# Mutating a minibinder against NgoFVII restriction endonuclease

How can a small helical protein grip a surface rich in charged side chains and exposed backbone, when water already satisfies these groups? This site on the restriction endonuclease NgoFVII poses that problem to a 67-residue minibinder. Every structure and outcome here is a computed prediction, with no binding measurements behind it.

Target sequence: MAKLGSYIVDIGEIHLDWGIERAPGREREEGEGYIKIPLRSAKELELYNSTYLGRDKYGINLFYAEFVDGFRINEVVTLKTTGHSGKESSNSIYAKNLQGLKDLKLIKEWFDYNKATTSNKVKVSVVAFDKIRLEII

Starting binder: HMSIREILEIAQDLPEEDLVEIIQELDRILEEMDERGQANGPYGQRYDMLQHLQDELEWILDRKRAQ

A model of the two together, with the target as the first chain:
């Protein structure tokens, strides 16, 4: 279960504009965006990915979103913590990215709503076991 | 001077054992950078690129194992 707490993270170029090259056969969609989760933060807050047993549950790798700035305030928005270090690592269960559940464009839309750039930061707060609050700084 | 795409194309032909070794070494490097707070700040771009490379190599490895 996710633990209460917060972290602040830079917006990386690849997280803001997902135009970097992928392996042949791994196509990407334009307009995707992500918020990175440093390994230390994922461990401390217990943010897991899809390789973790008990995945696809609120409080494990799914979270209700609360955007401080009012983005999508009248909508139920769900975030998913994703990314893995591979099955060959003890870190394989910890998430690396935060994205919209079945909506890979959600975070980019939020960045655009705030006119965010790589000079901005994101404060990510677990405010309930199943809820993440997001703020552009 | 080799692009990420060129690296990934070479990786498609690497033995599974070599991919595992590379992925594990990247994991150690990334863990050390994270312990030093280098997921953010002046080293953050490097951190992000290494993490991306690791993620793509994991995908390649998974495909090889599924064949």
């Amino acid at each position: 279960m996710a633990k209460l707490g917060s972290y602040i993270v830079d917006i990386g170029e690849i997280h803001l504009d997902w135009g970097i090259e992928r392996a042949p056969g791994r196509e990407r969609e334009e307009g995707e965006g992500y918020i990175k989760i440093p390994l230390r933060s994922a461990k401390e807050l217990e943010l897991y990915n899809s390789t973790y047993l008990g995945r696809d549950k609120y409080g494990i790798n799914l979270f209700y979103a609360e955007f401080v700035d009012g983005f999508r305030i009248n909508e139920v928005v769900t975030l998913k913590t994703t990314g893995h270090s591979g099955k060959e690592s003890s870190n394989s269960i910890y998430a690396k990215n935060l994205q919209g559940l079945k909506d890979l464009k959600l975070i980019k839309e939020w960045f655009d709503y705030n006119k965010a750039t790589t000079s901005n930061k994101v404060k990510v707060s677990v405010v309930a076991f199943d809820k993440i609050r997001l703020e552009i700084i | 001077h080799m692009s990420i795409r060129e690296i990934l194309e070479i990786a498609q032909d690497l033995p599974e054992e070599d991919l595992v070794e590379i992925i594990q070494e990247l994991d150690r490097i990334l863990e050390e950078m994270d312990e030093r707070g280098q997921a953010n700040g002046p080293y953050g771009q490097r951190y992000d690129m290494l993490q991306h490379l690791q993620d793509e190599l994991e995908w390649i490895l998974d495909r090889k194992r599924a064949q």

Each trial mutates the best design so far and is compared with it.

## Trial 1: V20M, N40R, G41K

Binder V20 rests against target E88, while loop residues N40 and G41 hydrogen-bond to target D10. What follows from a longer residue at 20 and two positive charges in the loop?

Predicted affinity decreases sharply, and the binder cannot be placed reliably. Despite the nearby acid, the loop may need glycine's flexibility or asparagine's compact amide.

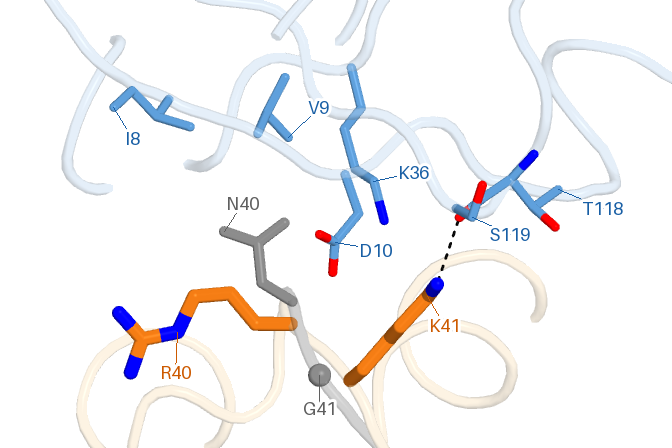
N40R and G41K near target D10 and K36, with old side chains gray, new ones orange and target residues blue. Throughout, dashed lines are the polar contacts of just the one model drawn; the description keeps to bonds found in a majority of the models.

## Trial 2: D34L, D48M, R65V

Binder D34 hydrogen-bonds to the backbone of target L39 and R40; D48 and R65 form salt bridges with target K36 and E88. How do hydrophobic replacements fare?

They are predicted to be strongly deleterious, leaving the binding mode uncertain. A likely cause is that these side chains cannot replace the polar bonds.

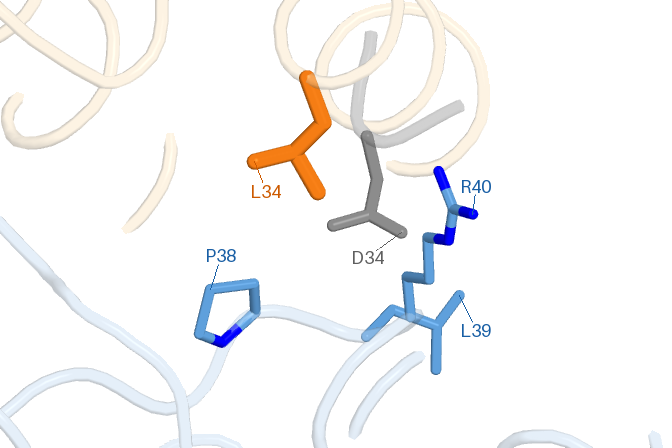
D34L beside target P38, L39 and R40.

## Trial 3: D34W, E56F, R63L

Binder E56 pairs with target R22 and R26, while D34 and R63 bond to target backbone at L39/R40 and P24. What do two aromatics and a leucine do here?

The variant is predicted to bind more weakly. The binder shifts: W34 meets target I37, L39, Y94 and K96, F56 meets target L16, and L63 only grazes P24. The new packing apparently cannot repay the lost polar bonds.

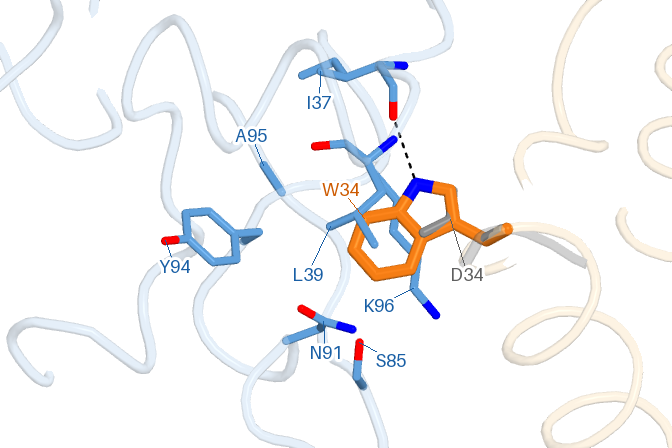
D34W near target I37, L39, Y94 and K96, with the old binder overlaid on the new pose.

## Trial 4: D48R, M49E, E58L

In helix 3, binder D48 pairs with target K36, M49 touches target I20, and E58 contacts target H84 and G86. What happens when all three change charge?

The modelled interface deteriorates badly, with no dependable placement. Repulsion between R48 and target K36 may contribute.

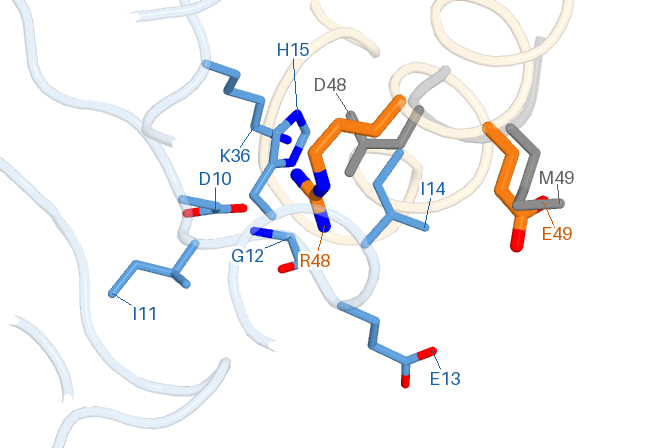
D48R and M49E overlaid on the earlier pose, near target E13, I14, H15 and K36.

## Trial 5: E56I, R65F

Binder E56 bridges to target R22 and R26, and R65 to target E88. How does trading these charges for nonpolar bulk turn out?

Predicted affinity decreases. I56 scarcely reaches R22 and F65 finds no lasting partner, suggesting that salt bridges are surrendered for little packing.

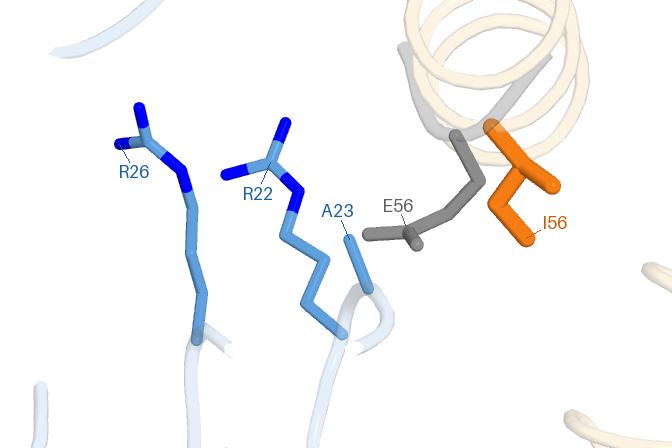
E56I beside target R22, A23 and R26.

## Trial 6: N40R, M49F, D55W

Binder N40 lies against target V9 and D10, M49 touches target I20, and D55 pairs with target R26. What does enlarging all three do?

The variant is predicted to bind far more weakly, and its position is unresolved. Crowding or the removal of D55's charge could be responsible.

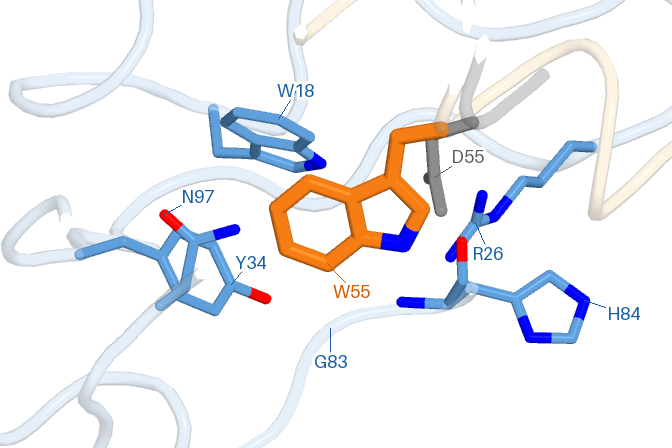
D55W near target W18, R26, Y34 and H84.

## Trial 7: N40H, Q45H, R65N

Binder N40, Q45 and R65 bond to target D10, E13 and E88, respectively. How do other polar residues compare?

The modelled interface deteriorates. H40 touches target V9 without bonding to D10, H45 only brushes E13, and N65 has no stable contact. Polarity probably needs matching reach and geometry.

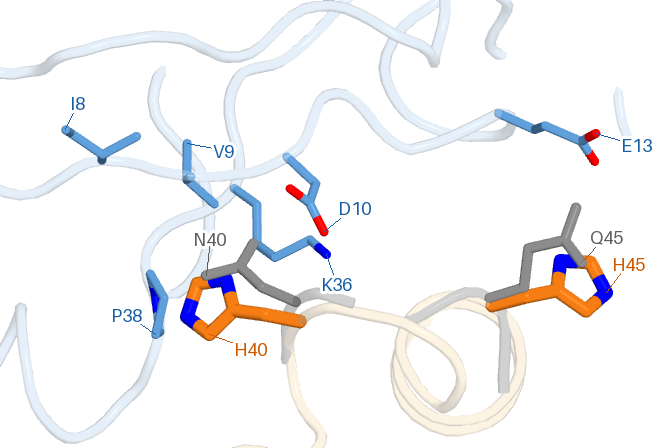
N40H and Q45H near target V9, D10 and E13.

## Trial 8: Q45R, E58Q

Binder Q45 hydrogen-bonds to target E13, and E58 to the backbone of target G86. What comes of making helix 3 more positive?

Predicted affinity increases, and both mutations are carried forward. R45 forms a salt bridge with E13, while Q58 lies against target S85 and G86 without the backbone bond. The new charge pair is a plausible cause, though neither mutation is tested alone.

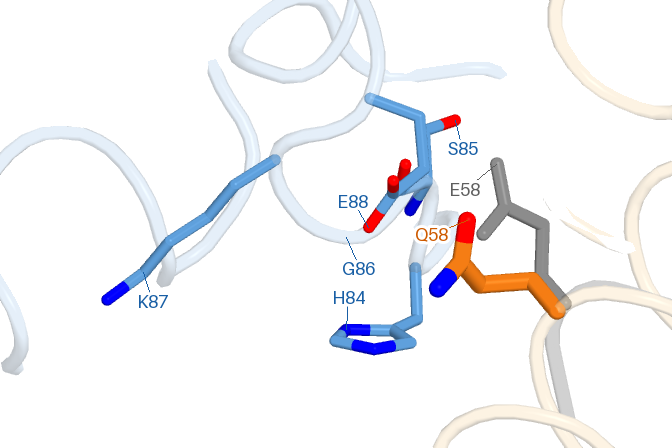
E58Q beside target H84, S85 and G86.

## Trial 9: Q24F, N40E

Binder Q24 and N40 hydrogen-bond to target backbone at E88 and D10. What is the effect of an aromatic ring at 24 and an acid at 40?

The pair is predicted to be highly deleterious. F24 hardly contacts E88; E40 keeps its backbone bond but brings negative charge close to D10. The lost bond at 24 and this repulsion probably both count.

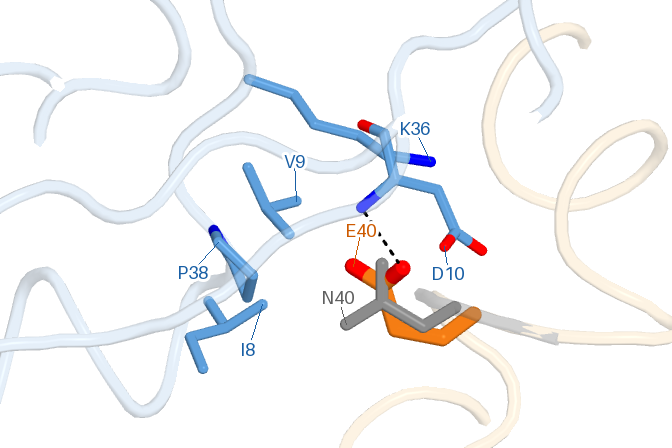
N40E near target V9, D10 and K36.

## Trial 10: D34N, R45L

Binder D34 holds the backbone of target L39 and R40, and R45 pairs with target E13. What if both become neutral?

The binder is predicted to bind more weakly. N34 keeps L39 but loses R40, and L45 makes only marginal contact with E13. Either loss could explain the decline.

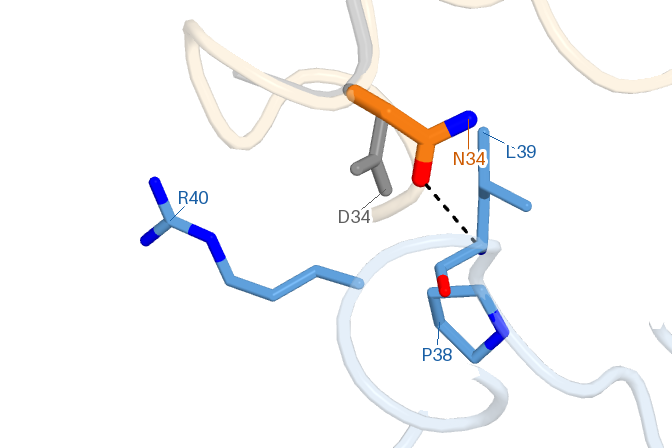
D34N beside target P38, L39 and R40.

## Trial 11: I4K, Q12F, E56D

In helix 1, binder I4 skims target E21 and Q12 skims target A23 and P24; in helix 3, E56 pairs with target R22 and R26. How do lysine, phenylalanine and a shorter acid perform?

Predicted affinity decreases. D56 retains both salt bridges and F12 adds little contact. K4 bonds to the E21 backbone but approaches R22, so repulsion may be involved.

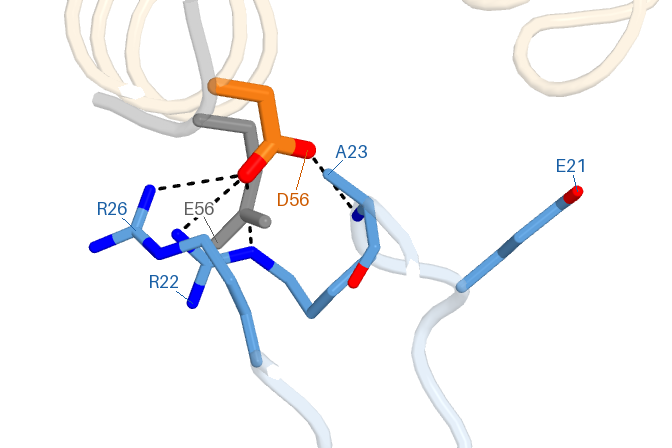
E56D among target E21, R22, A23 and R26.

## Trial 12: D34S, E35D, M49R

Binder D34 bonds to target L39 and R40, the E35 backbone bonds to that same arginine, and M49 touches target I20. What do two smaller residues and an added arginine bring?

The modelled interface improves, and all three mutations are kept. S34 preserves both backbone bonds, D35 nearly loses R40, and R49 still touches I20. Binder Y47 gains a bond to the L39 backbone, perhaps because serine leaves room, although the contributions cannot be separated.

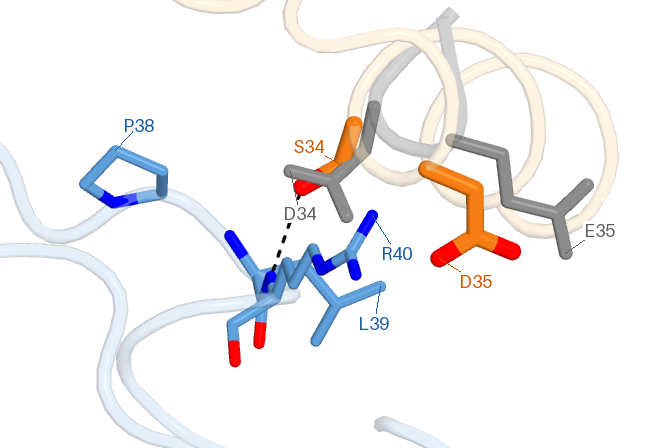
D34S and E35D beside target P38, L39 and R40.

## Trial 13: L30I, E32R, D62N

Binder L30 and E32, in helix 2, have no consistent target partner, and D62 now just grazes target H84. Does mutating these peripheral positions matter?

This variant is predicted to bind more tightly and becomes the best design so far. I30 and R32 remain unengaged, while N62 hydrogen-bonds to target S85, and binder Q54 and Q58 gain contacts with H84. A better fit along that target loop may account for the gain.

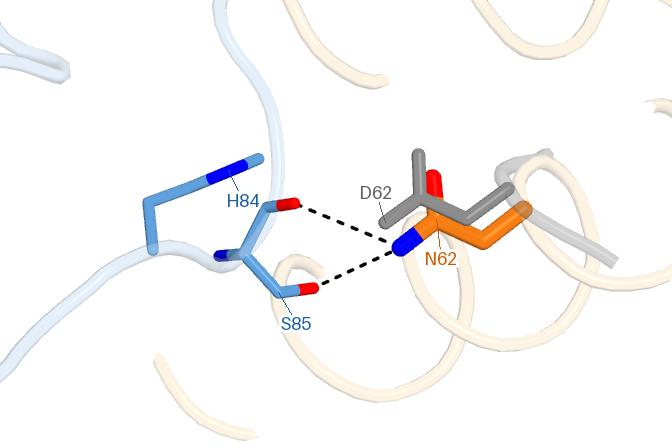
D62N beside target H84 and S85.

## Trial 14: D27S, N40R, D48Q

Binder D27 bonds to target S89 and N91, N40 to target backbone at I8 and D10, and D48 to target K36. What results from removing two acids and adding an arginine?

Predicted affinity decreases steeply, and no trustworthy arrangement emerges. Disturbing three polar anchors together is the likely reason.

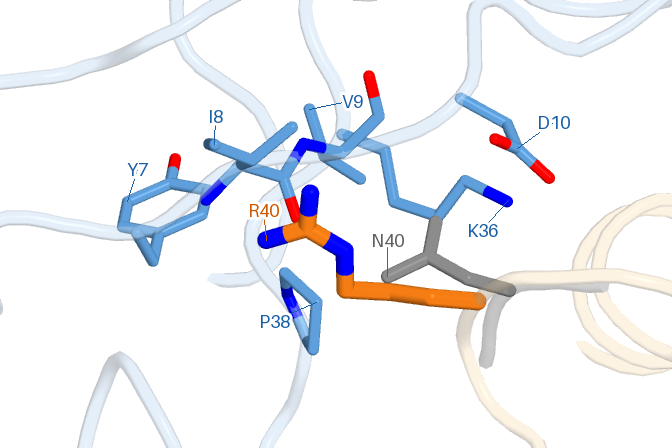
N40R overlaid on the earlier pose, near target I8, V9 and D10.

## Trial 15: I23A, Q54S, I60A

Binder I23, Q54 and I60 sit against target E88, H84 and A23, respectively. How does the interface respond to trimming them?

The modelled interface deteriorates severely, leaving the binder's placement in doubt. The smaller side chains may remove packing that supports the interface or the binder's own fold.

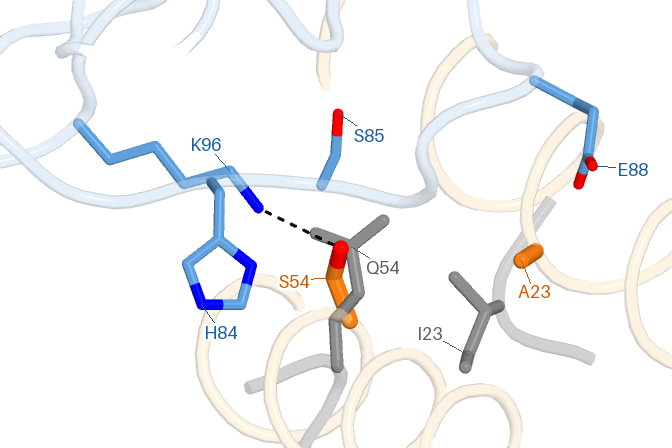
Q54S and I23A near target H84, S85, E88 and K96.

## Trial 16: D27E, Q58R, W59Y

Binder D27 bonds to target S89 and N91, Q58 bonds to target H84, and W59 covers target A23, G25 and R26. What do two conservative swaps and a new charge yield?

The combination is predicted to be deleterious. E27 loses the S89 hydrogen bond, Y59 loses G25, and R58 bonds to the H84 backbone but sits near target K96. Poorer fit and repulsion may both contribute.

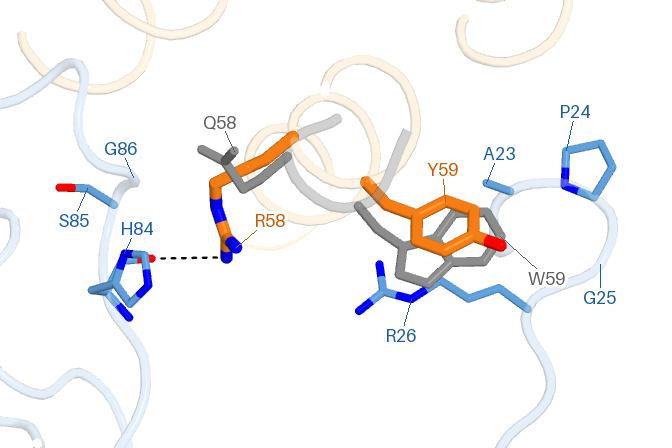
Q58R and W59Y near target A23, G25, R26 and H84.

## The best design and what this target wants

The best design comes from trial 13 and carries L30I, E32R, D34S, E35D, Q45R, M49R, E58Q and D62N. Its interface is modelled with confidence, and it is predicted to bind far more tightly than the starting binder.

Final binder: HMSIREILEIAQDLPEEDLVEIIQELDRIIERMSDRGQANGPYGRRYDRLQHLQDELQWILNRKRAQ

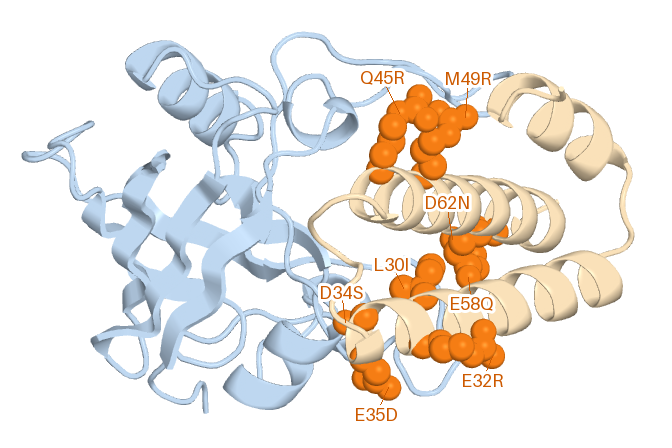
The final complex, with the target pale blue, the binder pale orange and side chains that differ from the start as orange spheres.

The predictions favor charges matched locally. Binder acids E31, D48, D55 and E56 pair with target K43, K36, K96 and R26, respectively, and binder arginines R45, R49 and R65 with target E13, E21 and E88.

They also favor well-fitted hydrogen bonding: binder Q24, S34 and the N40–G41 loop against target E88, L39/R40 and D10, binder D27 against target S89 and N91, and neutral amides at binder 58 and 62 against target H84 and S85. Substantial hydrophobic side chains at binder 8, 23, 59 and 60 supply packing.

The predictions disfavor replacing polar anchors with hydrophobic residues, enlarging or charging the binder loop at 40 and 41, trimming packing residues, and placing like charges near target D10, R22 or K96. Because every trial combines mutations, these preferences are firmer as patterns than as verdicts on single residues.